# Tuning a nanobody against a DUF4145 domain protein

Target, a DUF4145 domain-containing protein from Pseudomonadota: MQSELFENELEQSTELLRTGYVTAAAVIAGVVLETHIRTLCNERDIQIGKLDKMNSDLAKANVYNLSVQKRITAIADIRNKAAHGRTTEFVESDVVDMISYIQRFLSDYP

Starting binder, a 119-residue nanobody (VHH): QVKLQESGGGLVQPGGSLRLSCASSVPVSSLYEMGWYRQAPGKQRELVAGINNRGKIHYADSVKGRFTISRDDAKNTVFLQMNSLTTEDTAVYYCNAYRIGDGLIYAYWGQGTQVTVSS

Folding the sequences together gives this model.
């Protein structure tokens, strides 16, 4: 099932975080988020593309509000920093908050 | 269920100090991380400081050198010592905690305590 797949990968991200692999946790969590955003777009015939564009288009379609859009933008920034080795630009607490939010996002916007 | 109770907020003059406390209903050693966030009117909530269950501490750049986070496992309490306060530190301060269980992160928040730095 789709939500079990996302939960398994996000659970793996959480385990990486718990064991000290903070950057890897952020990258995997970002993949989970982007995959779900892509699913939301597909269900609504919104064009697949870059995460920022999909995020904006979902908000314009009233799938979620501006507050959620801004939160997703901030989370995507953490993933981009982690993926490009810019590890001095975020802290572990940012990644804890990121994963916690993605868990809630998946639940609130299945 | 984890319940968090903040105390220690109030009115203070610029340059002054306050100590915030956050009592936890469960052992603080059982929580992955505890910390403090703050939110000023019209702004987004921001991280102030965090301390994880391995003793690793993080501070926002704007408070480094002025604020100190600590925990007391015997009292199940996390503290935020705030020194050299400025009007820019005025905000509602929220205690939070994260617990990790069964591959999930659970977040808990206190109700917040007002800190006002004013002449």
């Amino acid at each position: 099932m789709q939500s079990e797949l996302f939960e398994n990968e996000l659970e793996q991200s959480t385990e990486l975080l718990r064991t000290g692999y903070v950057t890897a946790a952020a990258v995997i969590a970002g993949v989970v988020l982007e995959t779900h955003i892509r699913t939301l777009c597909n269900e609504r015939d919104i064009q697949i593309g870059k995460l920022d564009k999909m995020n904006s288009d979902l908000a314009k379609a009233n799938v979620y509000n501006l507050s959620v859009q801004k939160r997703i933008t901030a989370i995507a920034d953490i993933r981009n920093k982690a993926a490009h080795g810019r590890t001095t630009e975020f802290v572990e607490s940012d990644v804890v908050d990121m994963i916690s939010y993605i868990q809630r996002f998946l639940s609130d916007y299945p | 269920q984890v319940k968090l109770q903040e105390s220690g907020g109030g009115l203070v003059q610029p340059g002054g100090s306050l100590r915030l406390s956050c009592a936890s209903s469960v052992p603080v050693s059982s929580l992955y991380e505890m910390g403090w966030y703050r939110q000023a009117p019209g702004k987004q909530r921001e991280l102030v400081a965090g301390i994880n269950n391995r003793g690793k501490i993080h501070y926002a750049d704007s408070v480094k050198g002025r604020f100190t986070i600590s925990r007391d496992d015997a009292k199940n309490t996390v503290f935020l010592q705030m020194n050299s306060l400025t009007t820019e530190d005025t905000a509602v301060y929220y205690c939070n905690a994260y617990r990790i269980g069964d591959g999930l992160i659970y977040a808990y928040w206190g109700q917040g305590t007002q800190v006002t730095v004013s002449s």

The site is mostly helical and joins two stretches of the target, one bearing Thr14, Leu17 and Arg18, the other running from Val91 to Gln103. It mixes nonpolar side chains (Val96, Ile99) with serines (Ser93, Ser100) and acids (Glu92, Asp97). The binder's CDR1 and CDR2 loops gather around target Glu92 and Ser93, while CDR3 reaches across both stretches. Numbering is sequential along each chain and follows no antibody scheme.

All structures here are computer models, and all binding effects are predicted from them rather than measured. Each round mutates the working design, the best so far, and is compared with it.

## Round 1: Gly103Leu

Gly103Leu makes predicted binding much weaker. In CDR3, the glycine backbone hydrogen-bonds to target Thr14. Leucine rests against target Glu11 instead, the bond disappears, and binder Ile100 also loses touch with Thr14. A bulky side chain probably keeps the loop from settling against the helix. Glycine stays.

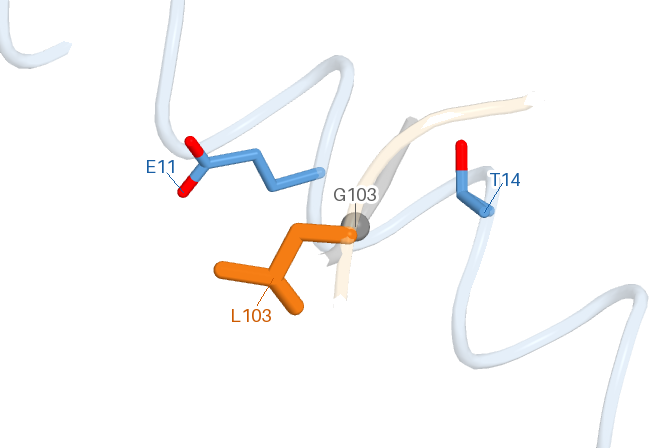
Gly103Leu beside target Glu11 and Thr14, with the old side chain in gray, the new one in orange and target residues in blue. The close-ups each come from a single predicted structure, whose polar contacts are dashed; the description keeps to bonds found in a majority of the models.

## Round 2: Tyr32Asp, Gly103Ala and Ile105Pro

When these mutations enter the working design, predicted binding is greatly weakened, and they are dropped. The variant has no reliable modelled placement, so only the old contacts are known. Binder Tyr32 bonds to target Leu17 and Glu92, Gly103 to target Thr14, and the Ile105 backbone to target Gln103. Proline lacks a backbone NH and could disturb that last bond, but no single mutation can be blamed.

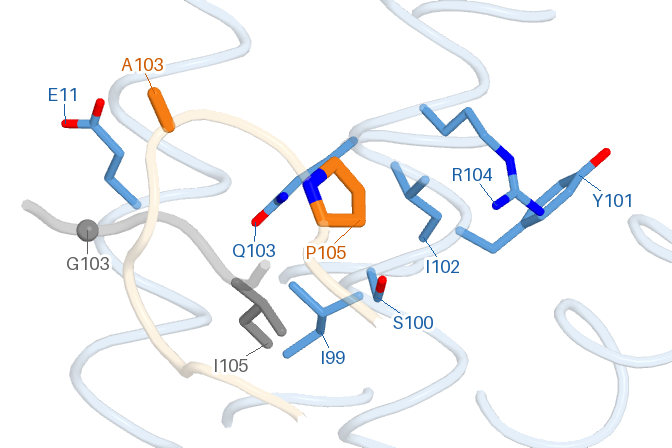
Ile105Pro and Gly103Ala laid onto the earlier design's pose, with target Glu11, Ile99, Ser100 and Gln103.

## Round 3: Glu33Met, Arg99Leu and Ala107Pro

Of the working design and this variant, the better predicted binder is the variant. In CDR1, Glu33 hydrogen-bonds to target Ser93, whereas methionine lies against target Glu92. Removing a negative charge near that acid may outweigh the lost bond. In CDR3, position 99 has no lasting target contact before or after, and position 107 only grazes target Ser100. Their separate contributions are unresolved here, and all three are carried forward.

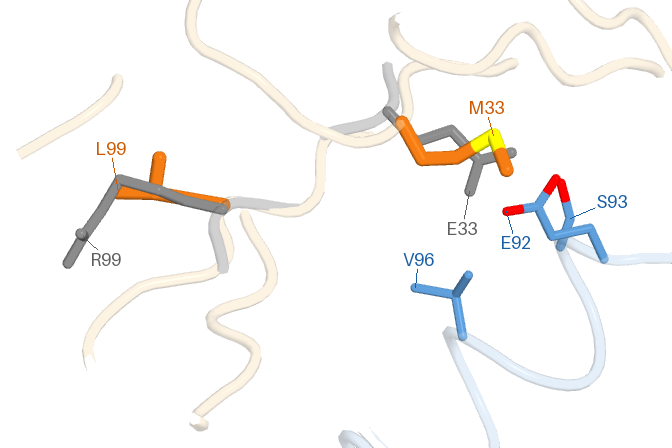
Glu33Met and Arg99Leu, with target Glu92, Ser93 and Val96.

## Round 4: Tyr32Asp

Tyr32Asp is predicted to make the binder far looser than the working design. This CDR1 tyrosine spans the site, touching target Leu17, Arg18, Glu92 and Val96 and hydrogen-bonding to Glu92 and the Leu17 backbone. Aspartate holds no stable contact, and binder Ile100 comes away from target Thr14. The acid is probably too short and is likely repelled by Glu92. Tyrosine stays.

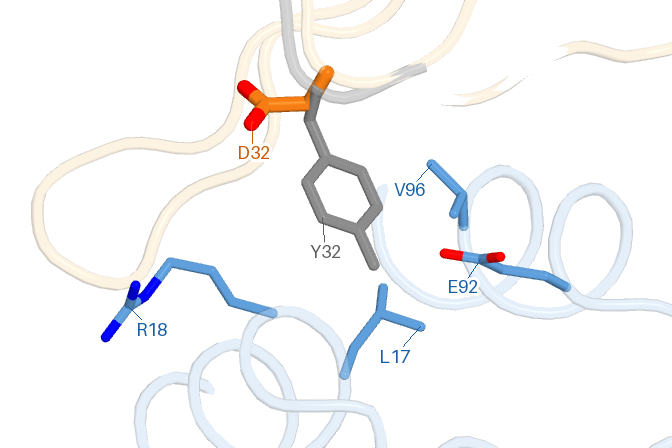
Tyr32Asp among target Leu17, Arg18, Glu92 and Val96.

## Round 5: His58Asp

In predicted binding, His58Asp makes the binder superior to the working design. The CDR2 histidine leans on target Val91 and Glu92. Aspartate keeps the Val91 contact and hydrogen-bonds to both the backbone and side chain of target Ser93. Binder Met33 gains contact with target Ser93 and Val96, while binder Tyr32 leaves Val96. The new bonds apparently repay the cost of placing an acid near Glu92. Asp58 joins the working design.

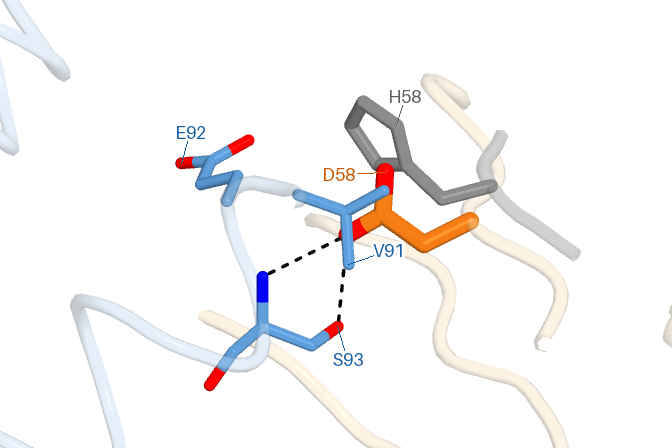
His58Asp beside target Val91, Glu92 and Ser93.

## Round 6: Asp58Ile

Asp58Ile makes computed binding much weaker. Isoleucine touches target Val91 and Glu92, but its hydrocarbon side chain cannot replace the hydrogen bonds to target Ser93. Binder Tyr98 also loses contact with target Ser100. Nonpolar contact seems a poor substitute here, and aspartate is kept.

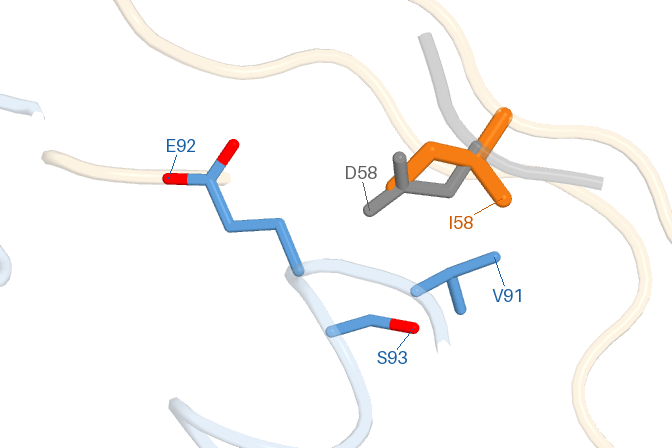
Asp58Ile with target Val91, Glu92 and Ser93.

## Round 7: Met33Phe

When Met33Phe is introduced, modelled binding is sharply weakened. Methionine covers target Glu92, Ser93 and Val96, while phenylalanine reaches only Ser93. Binder Tyr32 and Asn52 gain packing against target Val96 and Glu92 respectively, but binder Asp58 loses its bonds to Ser93. The rigid ring probably disrupts an arrangement that flexible methionine accommodates. Methionine remains.

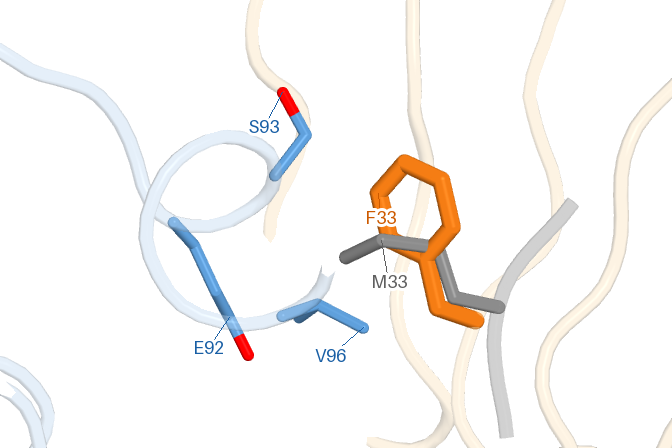
Met33Phe beside target Glu92, Ser93 and Val96.

## Round 8: Leu104Tyr

Between the working design and the Leu104Tyr variant, neither is clearly the better predicted binder. Both CDR3 side chains rest on target Gln103, and the ring and hydroxyl find no new partner. The position appears to have room for extra bulk without profiting from it. Leucine stays.

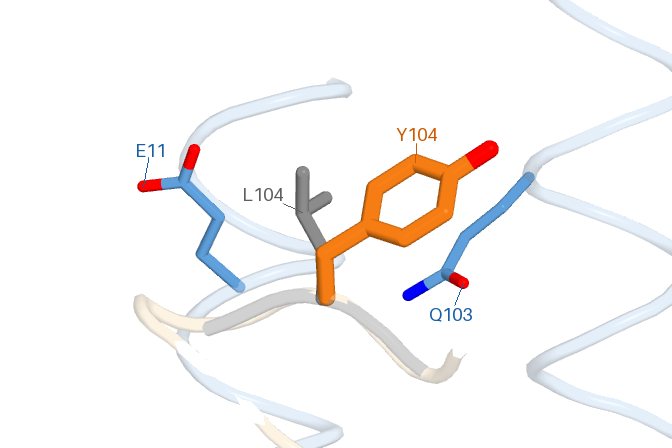
Leu104Tyr with target Glu11 and Gln103.

## Round 9: Asp58Asn, Tyr98Met and Ile105Trp

Together these mutations are expected to give a far looser binder, and none is kept. No dependable bound arrangement emerges. In the working design, binder Tyr98 hydrogen-bonds to target Asp97, and binder Ile105 nestles among target Thr14, Val96, Ile99 and Ser100. Methionine lacks the hydroxyl, tryptophan may be too large, and asparagine removes the charge facing target Ser93. Any of these could contribute.

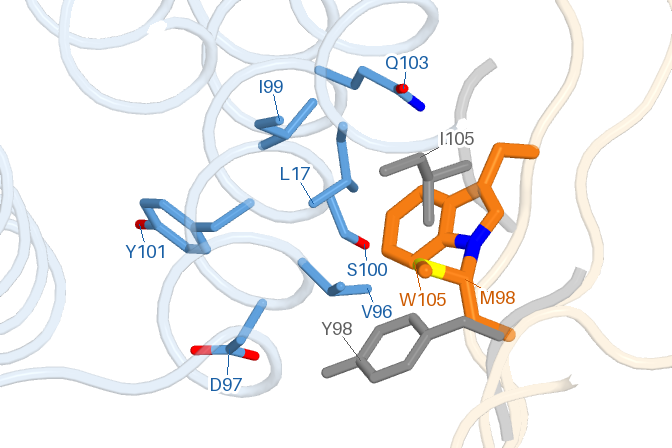
Ile105Trp and Tyr98Met laid onto the earlier design's pose, with target Val96, Asp97, Ile99 and Ser100.

## Round 10: Asp58Met, Tyr98Lys and Gly103Ser

In computed binding, this combination is far inferior to the working design. Several contacts look reasonable: Lys98 forms a salt bridge with target Asp97, Ser103 keeps the backbone bond to target Thr14, and binder Tyr37 gains bonds to target Ser93 and Asp97. However, Met58 lacks aspartate's bonds to Ser93, position 98 leaves target Ser100, and binder Ile105 leaves Thr14. These losses may dominate, though the mutations are not separated. The set is discarded.

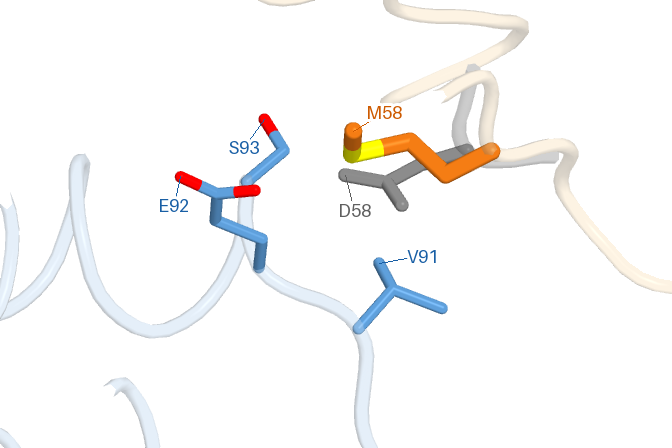
Asp58Met beside target Val91, Glu92 and Ser93.

## Round 11: Asp58Arg, Leu104Gln and Ile105Val

These mutations make predicted binding much weaker and are dropped. The variant's placement is too uncertain for contacts to explain the result. A long cation replaces the short acid at target Ser93, a polar side chain replaces leucine beside target Gln103, and valine shortens a well-packed isoleucine. Earlier rounds make position 58 a plausible suspect, without establishing it.

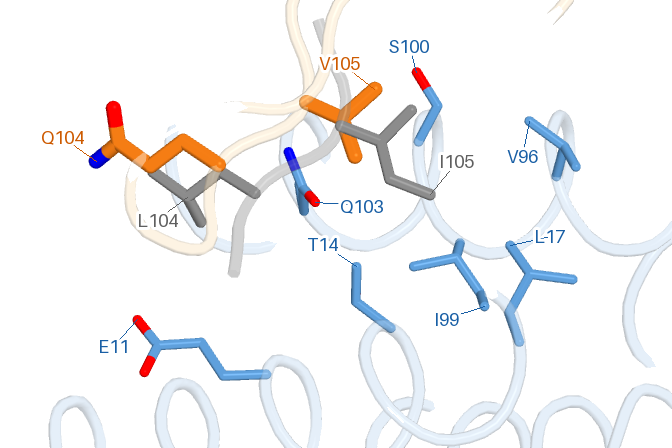
Ile105Val and Leu104Gln laid onto the earlier design's pose, with target Thr14, Val96, Ile99, Ser100 and Gln103.

## Round 12: Asp58Tyr

With Asp58Tyr in the working design, predicted binding falls steeply. Tyrosine touches only target Val91 and makes no bond to target Ser93. Binder Tyr32 regains target Val96, apparently to little effect. As with isoleucine, the lost bonds are the likely cause, and a hydroxyl at the end of a ring seems badly placed to restore them. Aspartate stays.

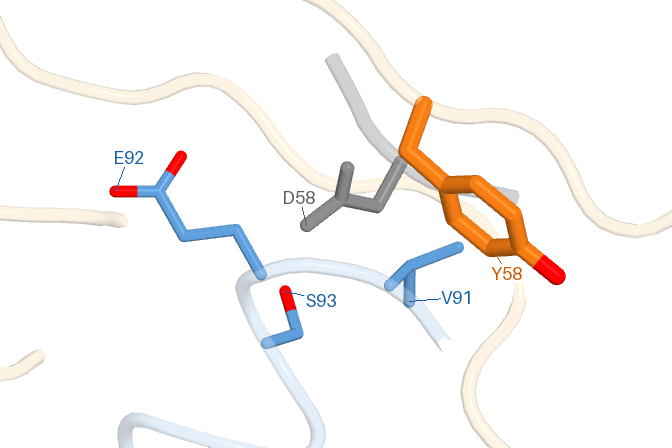
Asp58Tyr with target Val91, Glu92 and Ser93.

## Round 13: Arg54Lys

Of the working design and the Arg54Lys variant, neither is predicted to bind appreciably better. The CDR2 arginine hydrogen-bonds to the backbone of target Arg18, which lysine only brushes. Meanwhile, binder Tyr32 picks up target Val96. Either the bond is worth little or the new contact offsets it. Arginine is retained.

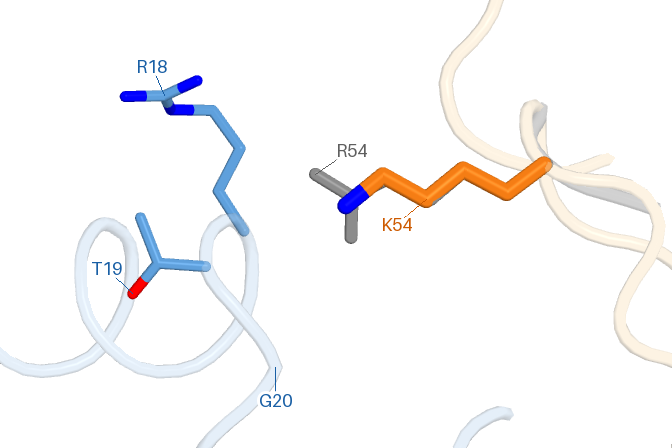
Arg54Lys near target Arg18, Thr19 and Gly20.

## Round 14: Tyr32Met

Tyr32Met is expected to make the binder looser. Methionine lies against target Leu17 and Arg18 but loses the hydrogen bonds to target Glu92 and the Leu17 backbone. Binder Met33 also slips off target Val96. The penalty is milder than aspartate's in round 4, suggesting that an uncharged, nonpolar side chain does part of the job. Tyrosine stays.

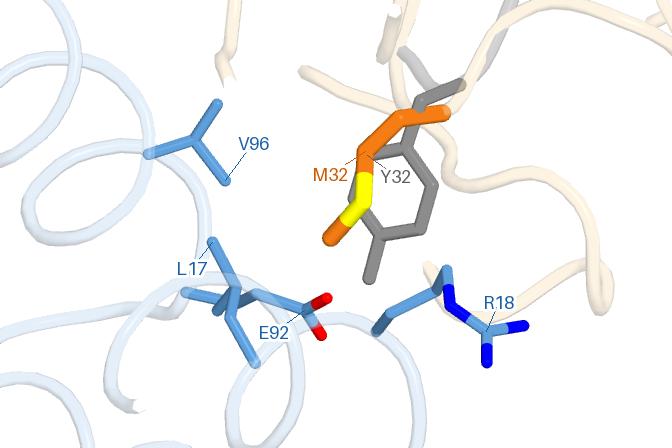
Tyr32Met among target Leu17, Arg18, Glu92 and Val96.

## Round 15: Tyr32Arg

In modelled binding, Tyr32Arg leaves the binder about on par with the working design. Arginine preserves the bond to the target's Leu17 backbone and forms a salt bridge with target Glu92. CDR3 contacts shift: binder Gly103 and Ile105 leave target Thr14, Ile105 replaces binder Leu104 against target Gln103, and binder Ile100 reaches target Leu17. Taken with aspartate and methionine, this suggests that position 32 needs a long hydrogen-bond donor. The working design keeps tyrosine.

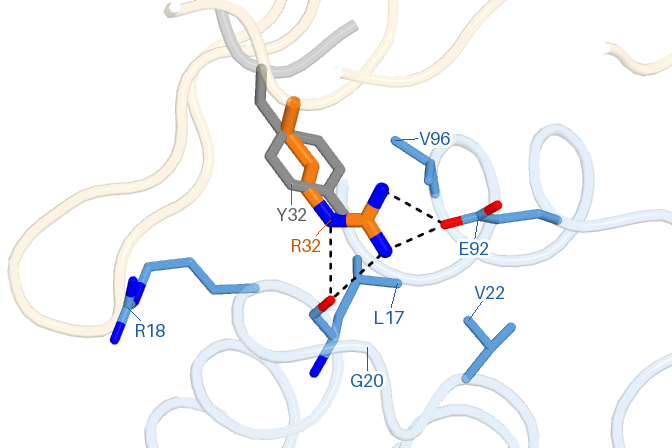
Tyr32Arg with target Leu17, Arg18, Glu92 and Val96.

## Round 16: Pro107Ala

Pro107Ala makes essentially no difference to predicted binding. Either residue only skims target Ser100. This reversal suggests that the gain in round 3 comes from Glu33Met, Arg99Leu or both. The contacts point toward position 33, but those two mutations remain unseparated. Proline stays.

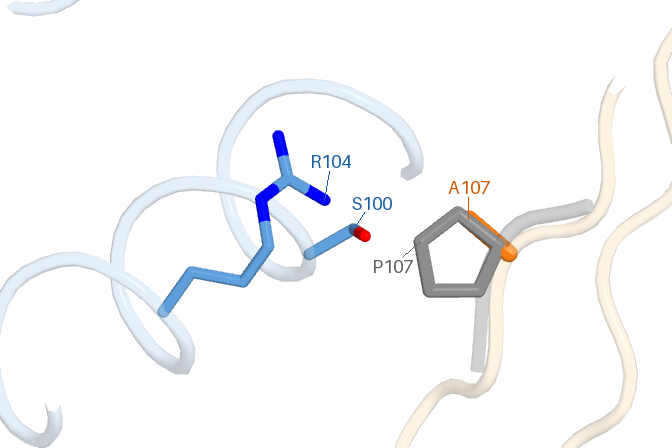
Pro107Ala near target Ser100 and Arg104.

## Round 17: Ser29Thr

When Ser29Thr is introduced, computed binding is left essentially unchanged. Neither side chain at this CDR1 position makes lasting contact with the target, so the added methyl group presumably has nothing to engage. Serine is kept.

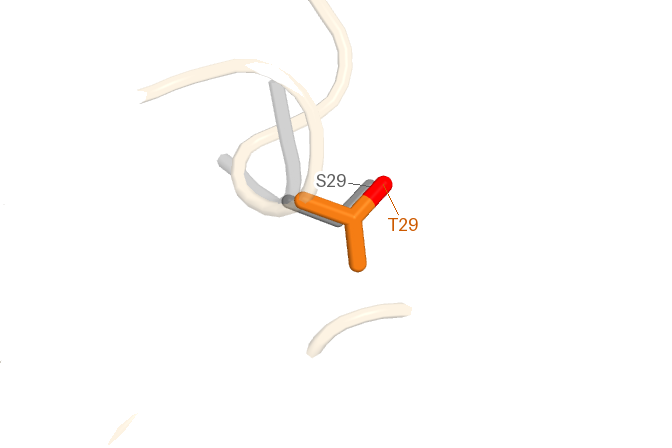
Ser29Thr, with no target residue close enough to be drawn.

## The final design

Best design overall: QVKLQESGGGLVQPGGSLRLSCASSVPVSSLYMMGWYRQAPGKQRELVAGINNRGKIDYADSVKGRFTISRDDAKNTVFLQMNSLTTEDTAVYYCNAYLIGDGLIYPYWGQGTQVTVSS

It carries Glu33Met, Arg99Leu and Ala107Pro from round 3 and His58Asp from round 5. It is predicted to bind far better than the start, and its interface is modelled with confidence. The framework also takes part: binder Gln44 meets target Lys70, binder Leu47 meets target Ser93, and binder Arg45 forms a salt bridge with target Asp97 despite lying near the target's like-charged Arg71.

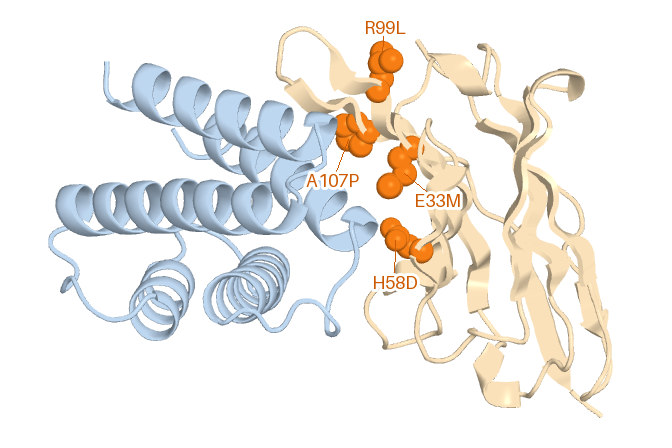
The whole final complex, with the target in pale blue, the binder in pale orange and side chains that differ from the start as orange spheres.

## What this target wants from a binder

The predictions favor a short hydrogen-bond acceptor at binder position 58, where aspartate engages target Ser93 and outperforms histidine, isoleucine and tyrosine. At binder position 32, they favor a long donor, tyrosine or arginine, linking the target's Leu17 backbone to its Glu92. Methionine there is costly, and aspartate much more so. At binder position 33, flexible methionine is strongly preferred to phenylalanine.

In CDR3, the favored design keeps Gly103 close to target Thr14, Tyr98 bonded to target Asp97, and Ile105 against target Val96 and Ile99. The case for Tyr98 and Ile105 is less direct, since they change only in combinations. Binder positions 29, 54, 104 and 107 tolerate the single substitutions tried. Above all, the predictions argue against leucine's bulk at binder position 103, an acid at 32, and giving up Asp58's hydrogen bonds to target Ser93 in exchange for packing.